# Fitting a minibinder to an archaeal lipoate–protein ligase

An exposed strand edge poses a mixed chemical problem: its backbone needs hydrogen-bond partners, its nonpolar side chains need cover, and the charges around it need water or a counter-charge. The site studied here, on a lipoate–protein ligase from Archaea, had all of these features. All structures were computer models, and every binding outcome was calculated from them rather than measured.

Target sequence: MHTQAMEKVEGGKLLVIKVDFGDKIEKVDITGDFFAHPEESIKEIEKRLAGIKKDFDEKEIAEELQKVIAEKGYQLIGLDAAAIARVLKKAVDQK

Starting binder, 63 residues: MIVKIIKKGKKYEIRFEKPNGKSWDSRRRYYSLEDALKIVKEAIKDFKEIYGYTDFEIELIEQ

Predicted structure:
Amino acid sequence: MHTQAMEKVEGGKLLVIKVDFGDKIEKVDITGDFFAHPEESIKEIEKRLAGIKKDFDEKEIAEELQKVIAEKGYQLIGLDAAAIARVLKKAVDQK
Amino acid sequence: MIVKIIKKGKKYEIRFEKPNGKSWDSRRRYYSLEDALKIVKEAIKDFKEIYGYTDFEIELIEQ
């Protein structure tokens, strides 16, 4: 399955998530009107989301992403873990 | 902080950069200078509110 979802996040801008999945997430592409430091941070988040069951719990994933962001010292401007999890859930729930 | 709006071909990228080399890069490219400036304006608010940064200078760079 190839799907995408988008959202205008309050305080942020456009967030677009494209996802390839079967029973599990295979590939995630996160783009939008946000800024990230360091350069590799978004790619590492995308890699972390690969392999998760498509029926993941939104809150649980948001909490895990927040932990990764904090542990790695990623700085995201206009984007947060909750928005990533929410839009990813929207993308996998589309028909 | 220096805000670089970098024109590459017909599109614009945005980078927020400190003198020490630390940078935050846009994940997206923009089709016009006007669109890029709109995003810069909103991002400046976030940098001020979240991190307390001040003194932003905007620089247009063509490549």

The binder's third strand and the loop after it ran along the target's F34 to H37. Its second strand and helix closed around the target's F35, and the helix also reached the target's K13 and I77. Each trial was made on, and compared with, the best design so far, called the parent.

## The paired strand

Trial 1 replaced D with V at position 25, in the binder's third strand, and predicted affinity rose. Both residues made a backbone hydrogen bond with the target's A36, but valine also rested against the target's E39, which gained a salt bridge with the binder's R15. Removing a negative charge near E39 probably helped, as may valine's preference for strands. V25 was carried forward.

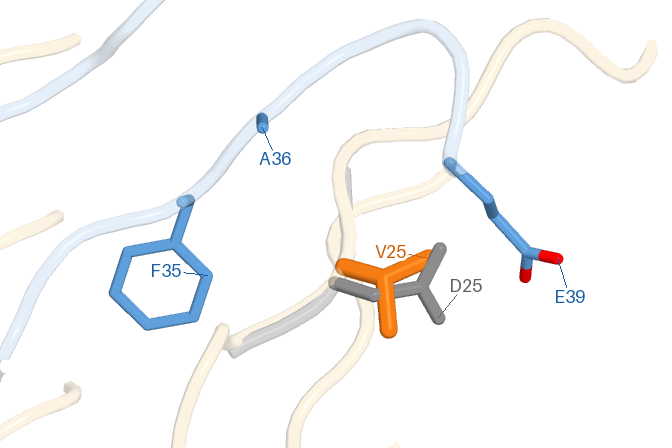
D to V at position 25 beside the target's F35, A36 and E39, with the old side chain gray, the new one orange and target residues blue. Only one of the repeated predictions is pictured each time, with dashes for its possible hydrogen bonds; the text follows the consensus of the predictions, so the two can differ.

In trial 2, S to N at position 26 left predicted affinity about level. Asparagine kept serine's contact with the target's F35 and added hydrogen bonds to the backbone of the target's G32 and F34. The binder's neighboring R27, however, lost its contacts with the target's T31 and F34, including a backbone hydrogen bond. Gains and losses may have cancelled, and S26 stayed.

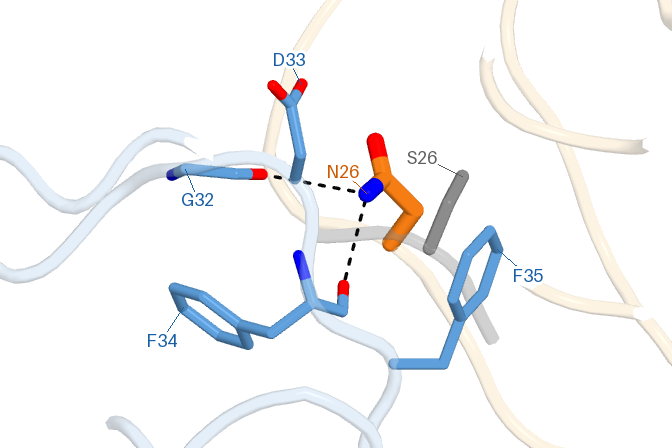
S to N at position 26, with the target's G32, D33, F34 and F35.

Trial 3, S to A at position 23, gave what was expected to be a weaker binder. This strand residue hydrogen-bonded to the target's H37 through its backbone both before and after, so the contacts did not explain the loss.

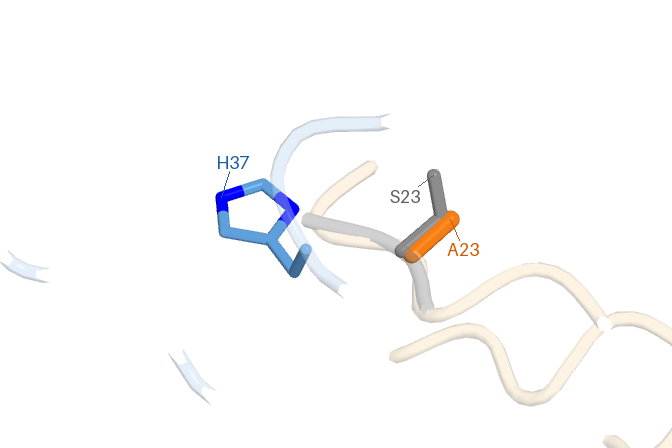
S to A at position 23, near the target's H37.

With S to L at position 23 in trial 4, predicted affinity also fell. The bond to H37 survived, and the binder's W24 and Y51 gained contacts with the target's F35 and L76, respectively. But the binder lost the R15 salt bridge, the backbone bond from V25 to the target's A36, and the hydrogen bond from W24 to the target's Q75. Since both nonpolar replacements fared worse, serine's polar hydroxyl may have suited this spot, and it was retained.

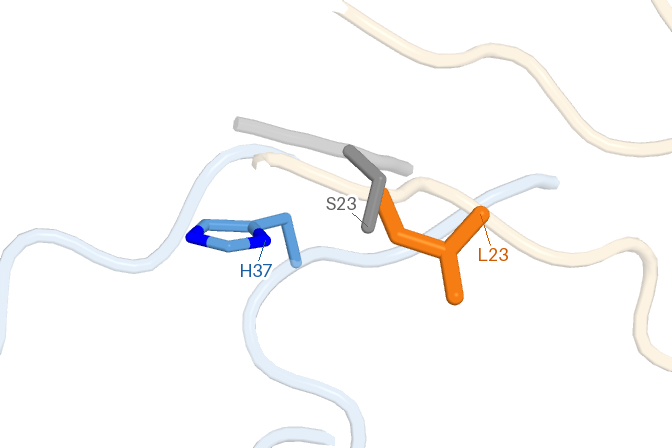
S to L at position 23, near the target's H37.

## The helix and outlying positions

Trial 5 changed I to E at position 50, in the binder's helix, with no appreciable change in predicted affinity. Isoleucine had made no consistent contact, and glutamate only grazed the target's L76, I77 and G78. The target's I77 gained a contact with the binder's W24 and lost one with its D46. The parent stood.

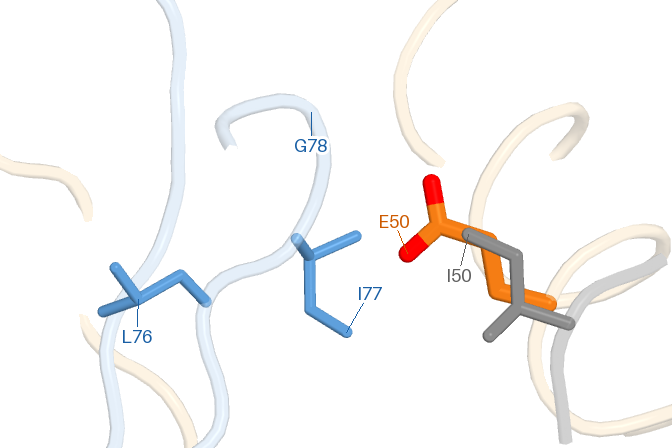
I to E at position 50, alongside the target's L76, I77 and G78.

E to V at position 42, in trial 6, produced a design expected to be a stronger binder. Glutamate at this helix position had merely brushed the target's G11 and K13, forming no salt bridge despite the opposite charge. Valine settled against K13, plausibly using the hydrocarbon stretch of the lysine as a nonpolar surface. This design became the parent.

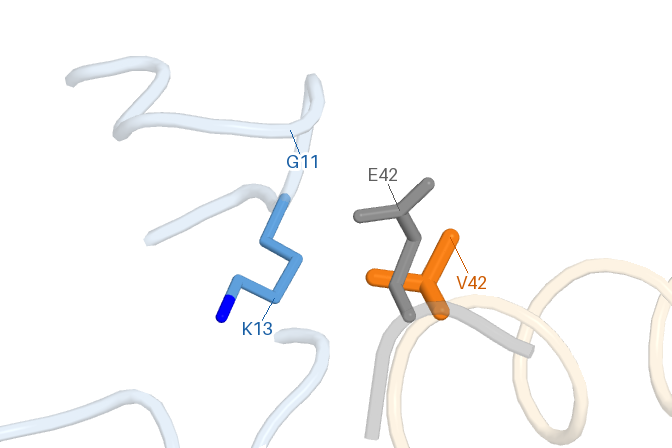
E to V at position 42, with the target's G11 and K13.

After I to V at position 61 in trial 7, predicted affinity was essentially unchanged. Neither residue, in the binder's fourth strand, made lasting contact with the target, so losing a methyl group there probably mattered little. I61 remained.

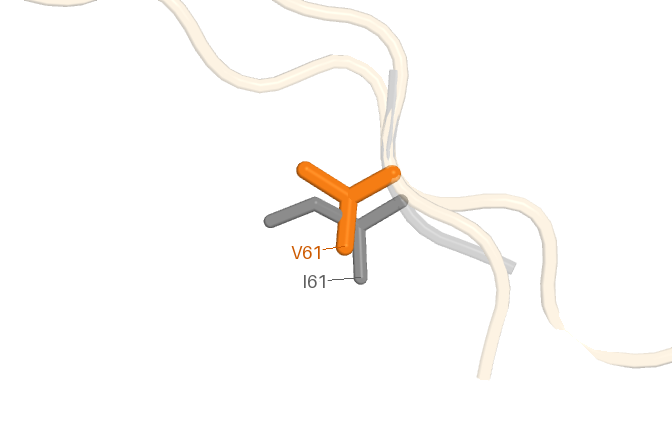
I to V at position 61, with no target residue close enough to be drawn.

## Around the target's strand edge and I77

Trial 8 replaced R with Q at position 28, and predicted affinity fell sharply. Arginine, in the loop after the binder's third strand, had lain against the target's G32 and D33 and formed a salt bridge with D33. Glutamine still touched G32 and gained a backbone hydrogen bond with it, but lost D33. The charge pair appeared to be worth much more than the new bond, and R28 was kept.

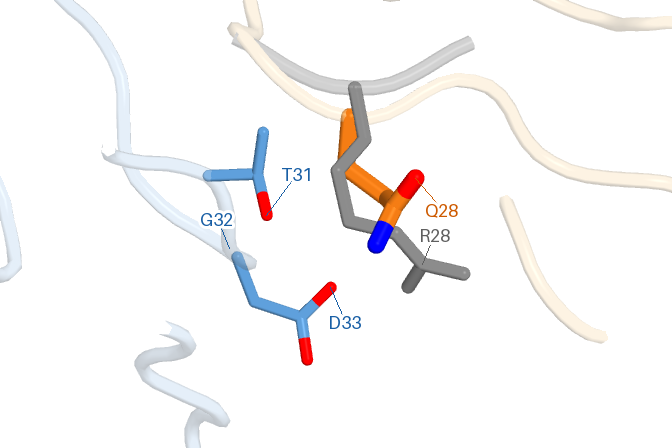
R to Q at position 28, with the target's T31, G32 and D33.

The design in trial 9, S to V at position 26, was expected to be a weaker binder. Valine still met the target's F35, but the adjoining loop's contacts shifted. The binder's R27 gained a backbone bond with the target's G32 while losing the target's T31 and a salt bridge to its D29, and the binder's R28 lay less closely against D33. Given that asparagine had been tolerated, a branched nonpolar side chain may have fitted poorly so near the target's polar backbone. Serine stayed.

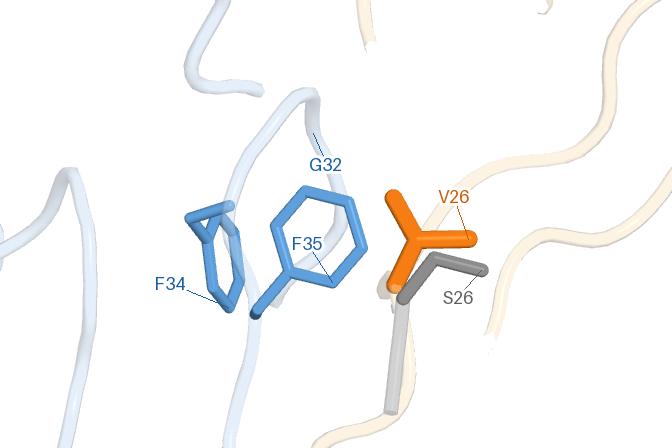
S to V at position 26, with the target's G32, F34 and F35.

Trial 10 combined I to E at position 50 with Y to L at position 51, and predicted affinity rose. At this end of the binder's helix, isoleucine had only skimmed the target's I77, whereas glutamate lay against it and hydrogen-bonded to the backbone of the target's G78. Leucine kept tyrosine's contact with I77. The binder's W24, D46 and F47 gained contacts with the target's I77, K13 and F35, respectively, although D46 left I77 and R28 loosened against D33. The binder's R27 also no longer sat near the like-charged K43 of the target.

The smaller leucine may have let the helix seat better. However, E50 alone had been neutral on an earlier parent and L51 was never tried alone, so the gain could only be assigned to the pair. Both were carried forward.

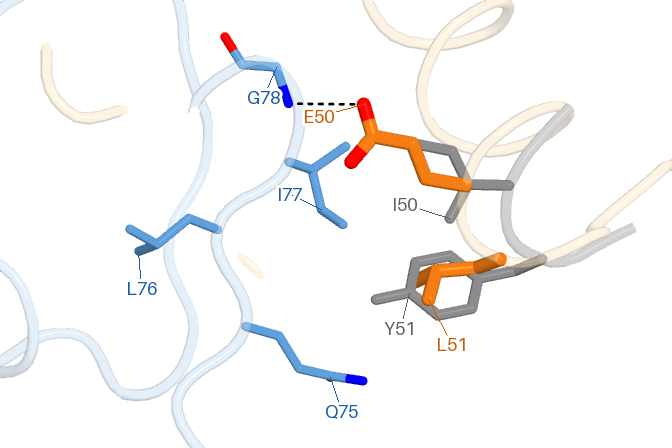
I to E at position 50 and Y to L at position 51, with the target's Q75, L76, I77 and G78.

Predicted affinity fell in trial 11, which replaced R with K at position 27. Lysine preserved this loop residue's salt bridges with the target's D29 and E46, its hydrogen bond to the backbone of I30, and its contacts with T31 and F34. It lost the target's I42 and the backbone bond with F34, while the binder's W24 came away from I77. Conserving the charge was apparently not enough, and the parent was unchanged.

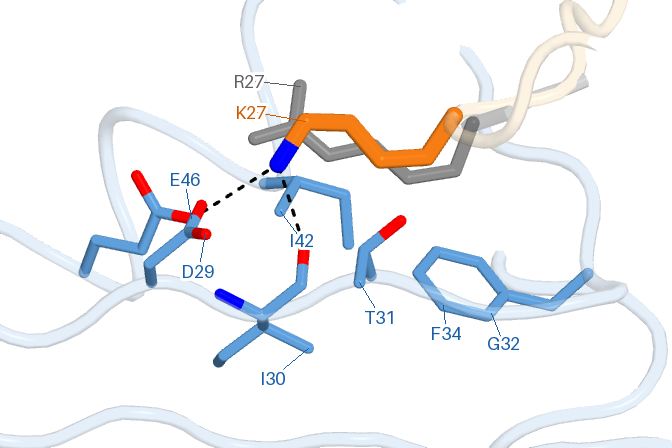
R to K at position 27, among the target's D29, I30, T31, F34, I42 and E46.

## Side chains facing the target's F35 to E39

In trial 12, K to Y at position 22 was expected to bind about as well as the parent. Both residues, early in the binder's third strand, leaned on the target's H37 and hydrogen-bonded to its Q75. A long side chain with a polar tip seemed sufficient, whether charged or not. K22 remained.

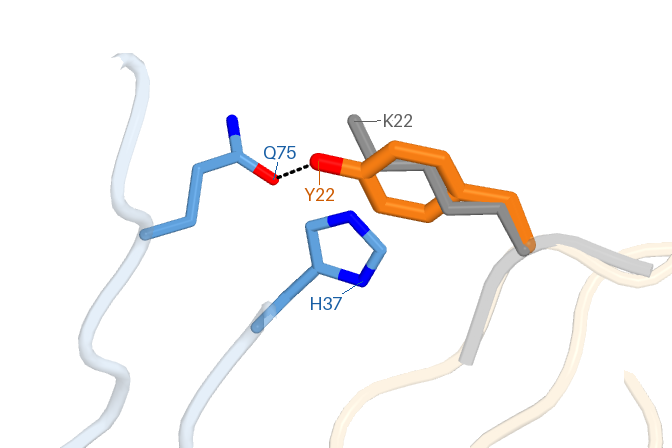
K to Y at position 22, with the target's H37 and Q75.

Trial 13, A to S at position 43, left predicted affinity much as it was. Either small residue touched the target's F35 from the binder's helix, though with serine the binder's D46 no longer nestled against the target's K13. The hydroxyl seemed to be tolerated without benefit, and alanine was kept.

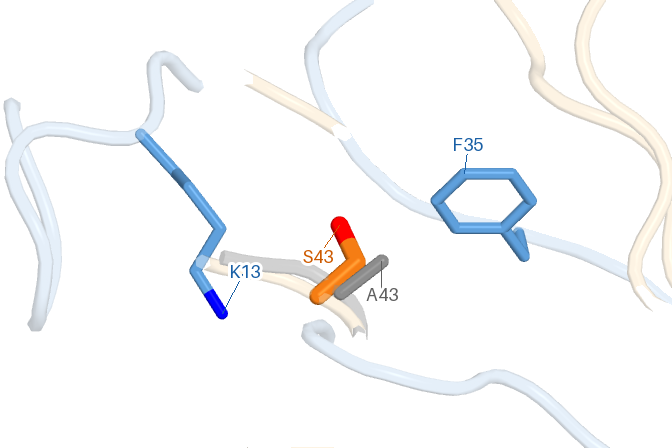
A to S at position 43, with the target's K13 and F35.

Trial 14 paired W to Y at position 24 with V to F at position 25, giving what was expected to be a much weaker binder. Tyrosine kept tryptophan's contacts with the target's H37, Q75 and I77, including the hydrogen bond to Q75, but no longer covered A36. Phenylalanine retained valine's contacts with A36 and E39, yet the binder's R15 lost its salt bridge to E39 and its R27 lost the target's T31. Less cover at 24 or more bulk at 25 could have been responsible. Neither replacement was tested alone, and neither was adopted.

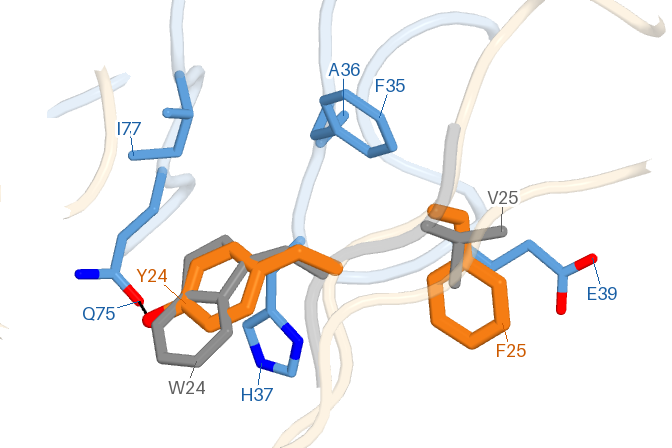
W to Y at position 24 and V to F at position 25, with the target's F35, A36, H37, E39, Q75 and I77.

When trial 15 changed V to M at position 25, predicted affinity fell. Methionine kept the backbone bond with the target's A36 but lost the contact with E39. The salt bridges from the binder's R15 to E39 and from its R27 to the target's D29 disappeared, which probably outweighed the removal of a like-charge encounter between the binder's E13 and E39. Of the residues tried at 25, only compact valine had supported the R15 bridge, and it stayed.

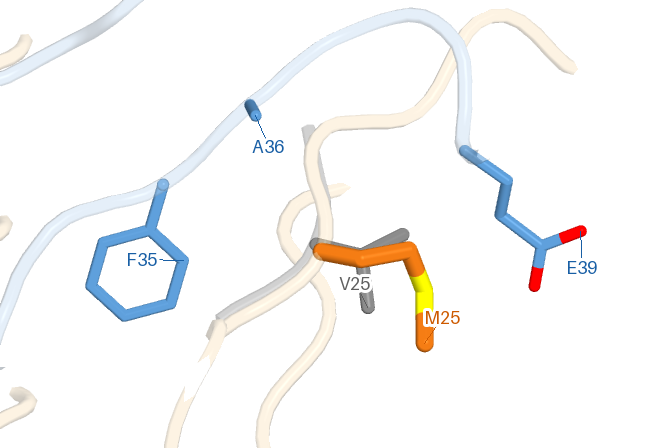
V to M at position 25, with the target's F35, A36 and E39.

Trial 16 replaced F with Y at position 16, and predicted affinity fell steeply. Phenylalanine had pressed against the target's F35 from the binder's second strand. The variant could not be placed reliably on the target, so its contacts were unknown. An added hydroxyl in a tight nonpolar space was a possible cause. F16 was retained.

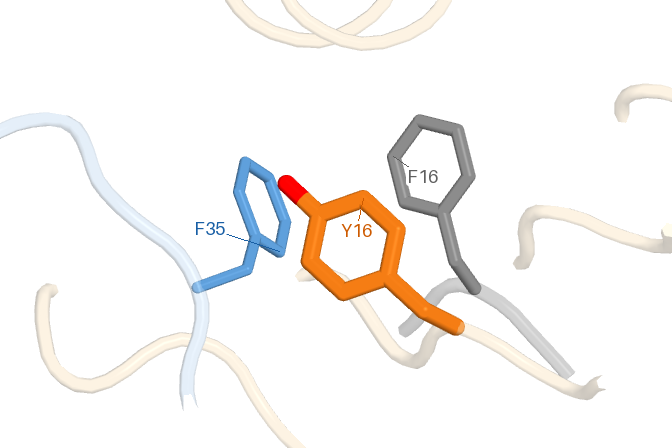
F to Y at position 16 beside the target's F35, with the variant laid onto the parent's pose.

With I to L at position 14, the design in trial 17 was expected to be a weaker binder. Both isomers touched the target's F35, and the contacts offered no explanation. Isoleucine, which remained, may have better suited the binder's second strand.

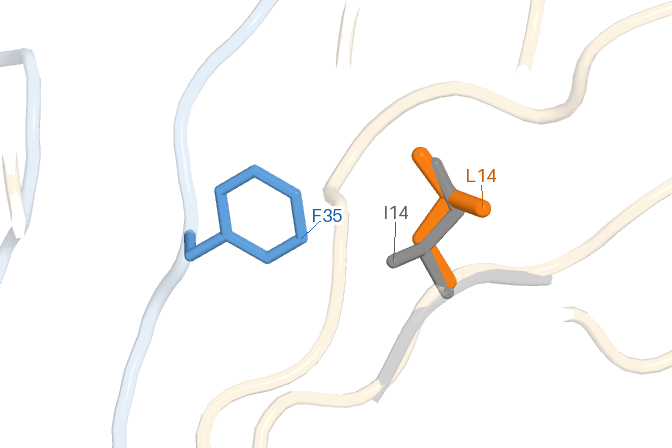
I to L at position 14, next to the target's F35.

In trial 18, F to W at position 47 lowered predicted affinity. Both rings reached from the binder's helix to the target's F35 and I77. The larger indole gained no new partner and may have crowded the space, although the contacts did not show this. F47 stayed.

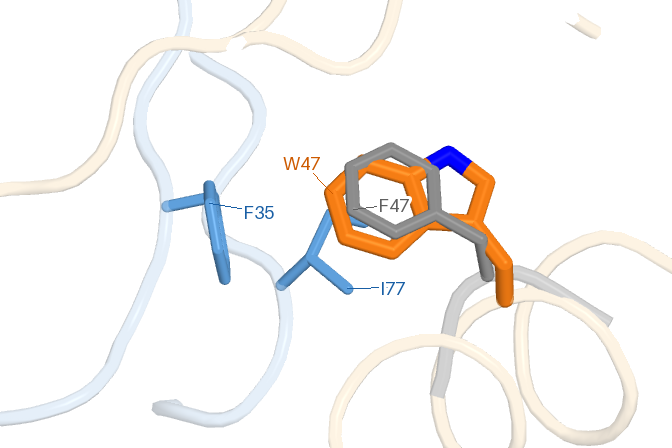
F to W at position 47, with the target's F35 and I77.

Trial 19 replaced R with L at position 27, and predicted affinity rose. Leucine gave up arginine's salt bridges with the target's D29 and E46 and its hydrogen bond to I30. It kept the contacts with the target's T31, F34 and I42 and the backbone bond with F34, and added a contact with F35. Lysine had kept the salt bridges but lost I42 and that backbone bond, so filling this largely nonpolar patch while preserving backbone pairing appeared to matter more than charge. L27 was carried forward.

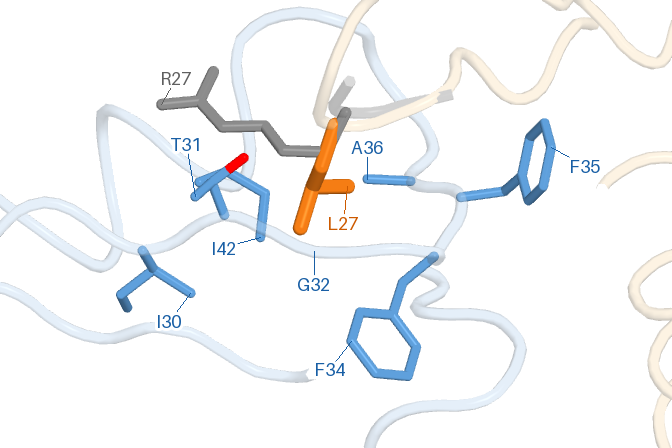
R to L at position 27, among the target's I30, T31, F34, F35 and I42.

## What the target wants from a binder

The best design came from trial 19 and differed from the start at V25, L27, V42, E50 and L51. It was expected to be a much stronger binder than the starting design, and its interface was modelled with confidence.

Final binder: MIVKIIKKGKKYEIRFEKPNGKSWVSLRRYYSLEDALKIVKVAIKDFKEELGYTDFEIELIEQ

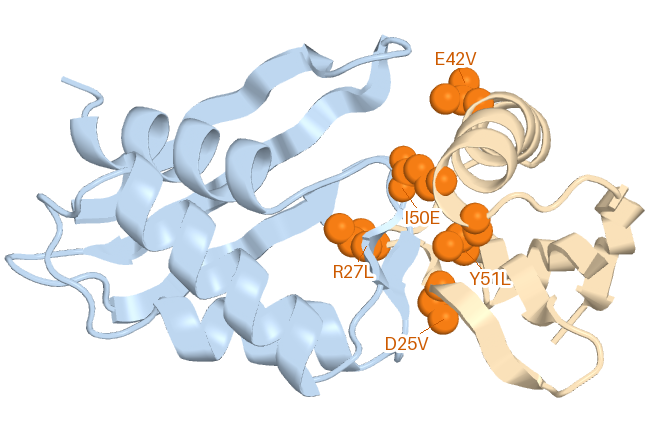
The final complex, with the target pale blue, the binder pale orange and side chains that differ from the start as orange spheres.

The predictions favored a binder that paired its backbone with the target's F34 and A36 and enclosed the target's F35 in closely fitted nonpolar side chains. These included the binder's I14, F16 and F47, where even conservative replacements lowered predicted affinity, and a small residue at 43. They also favored leucine at 27 against the target's F34 and I42, valine at 25 beside its E39, and valine at 42 against its K13. Near the target's I77, the preferred arrangement had the binder's W24 and the E50 and L51 pair.

Among polar positions, the predictions favored arginine at 28 for the target's D33, serine at 23, and serine or asparagine at 26, while positions 22 and 61 tolerated the alternatives tried. They argued against losing the charge at 28, adding a hydroxyl at 16, making 23 or 26 nonpolar, putting an acidic or long side chain at 25, enlarging the ring at 47, or using lysine at 27.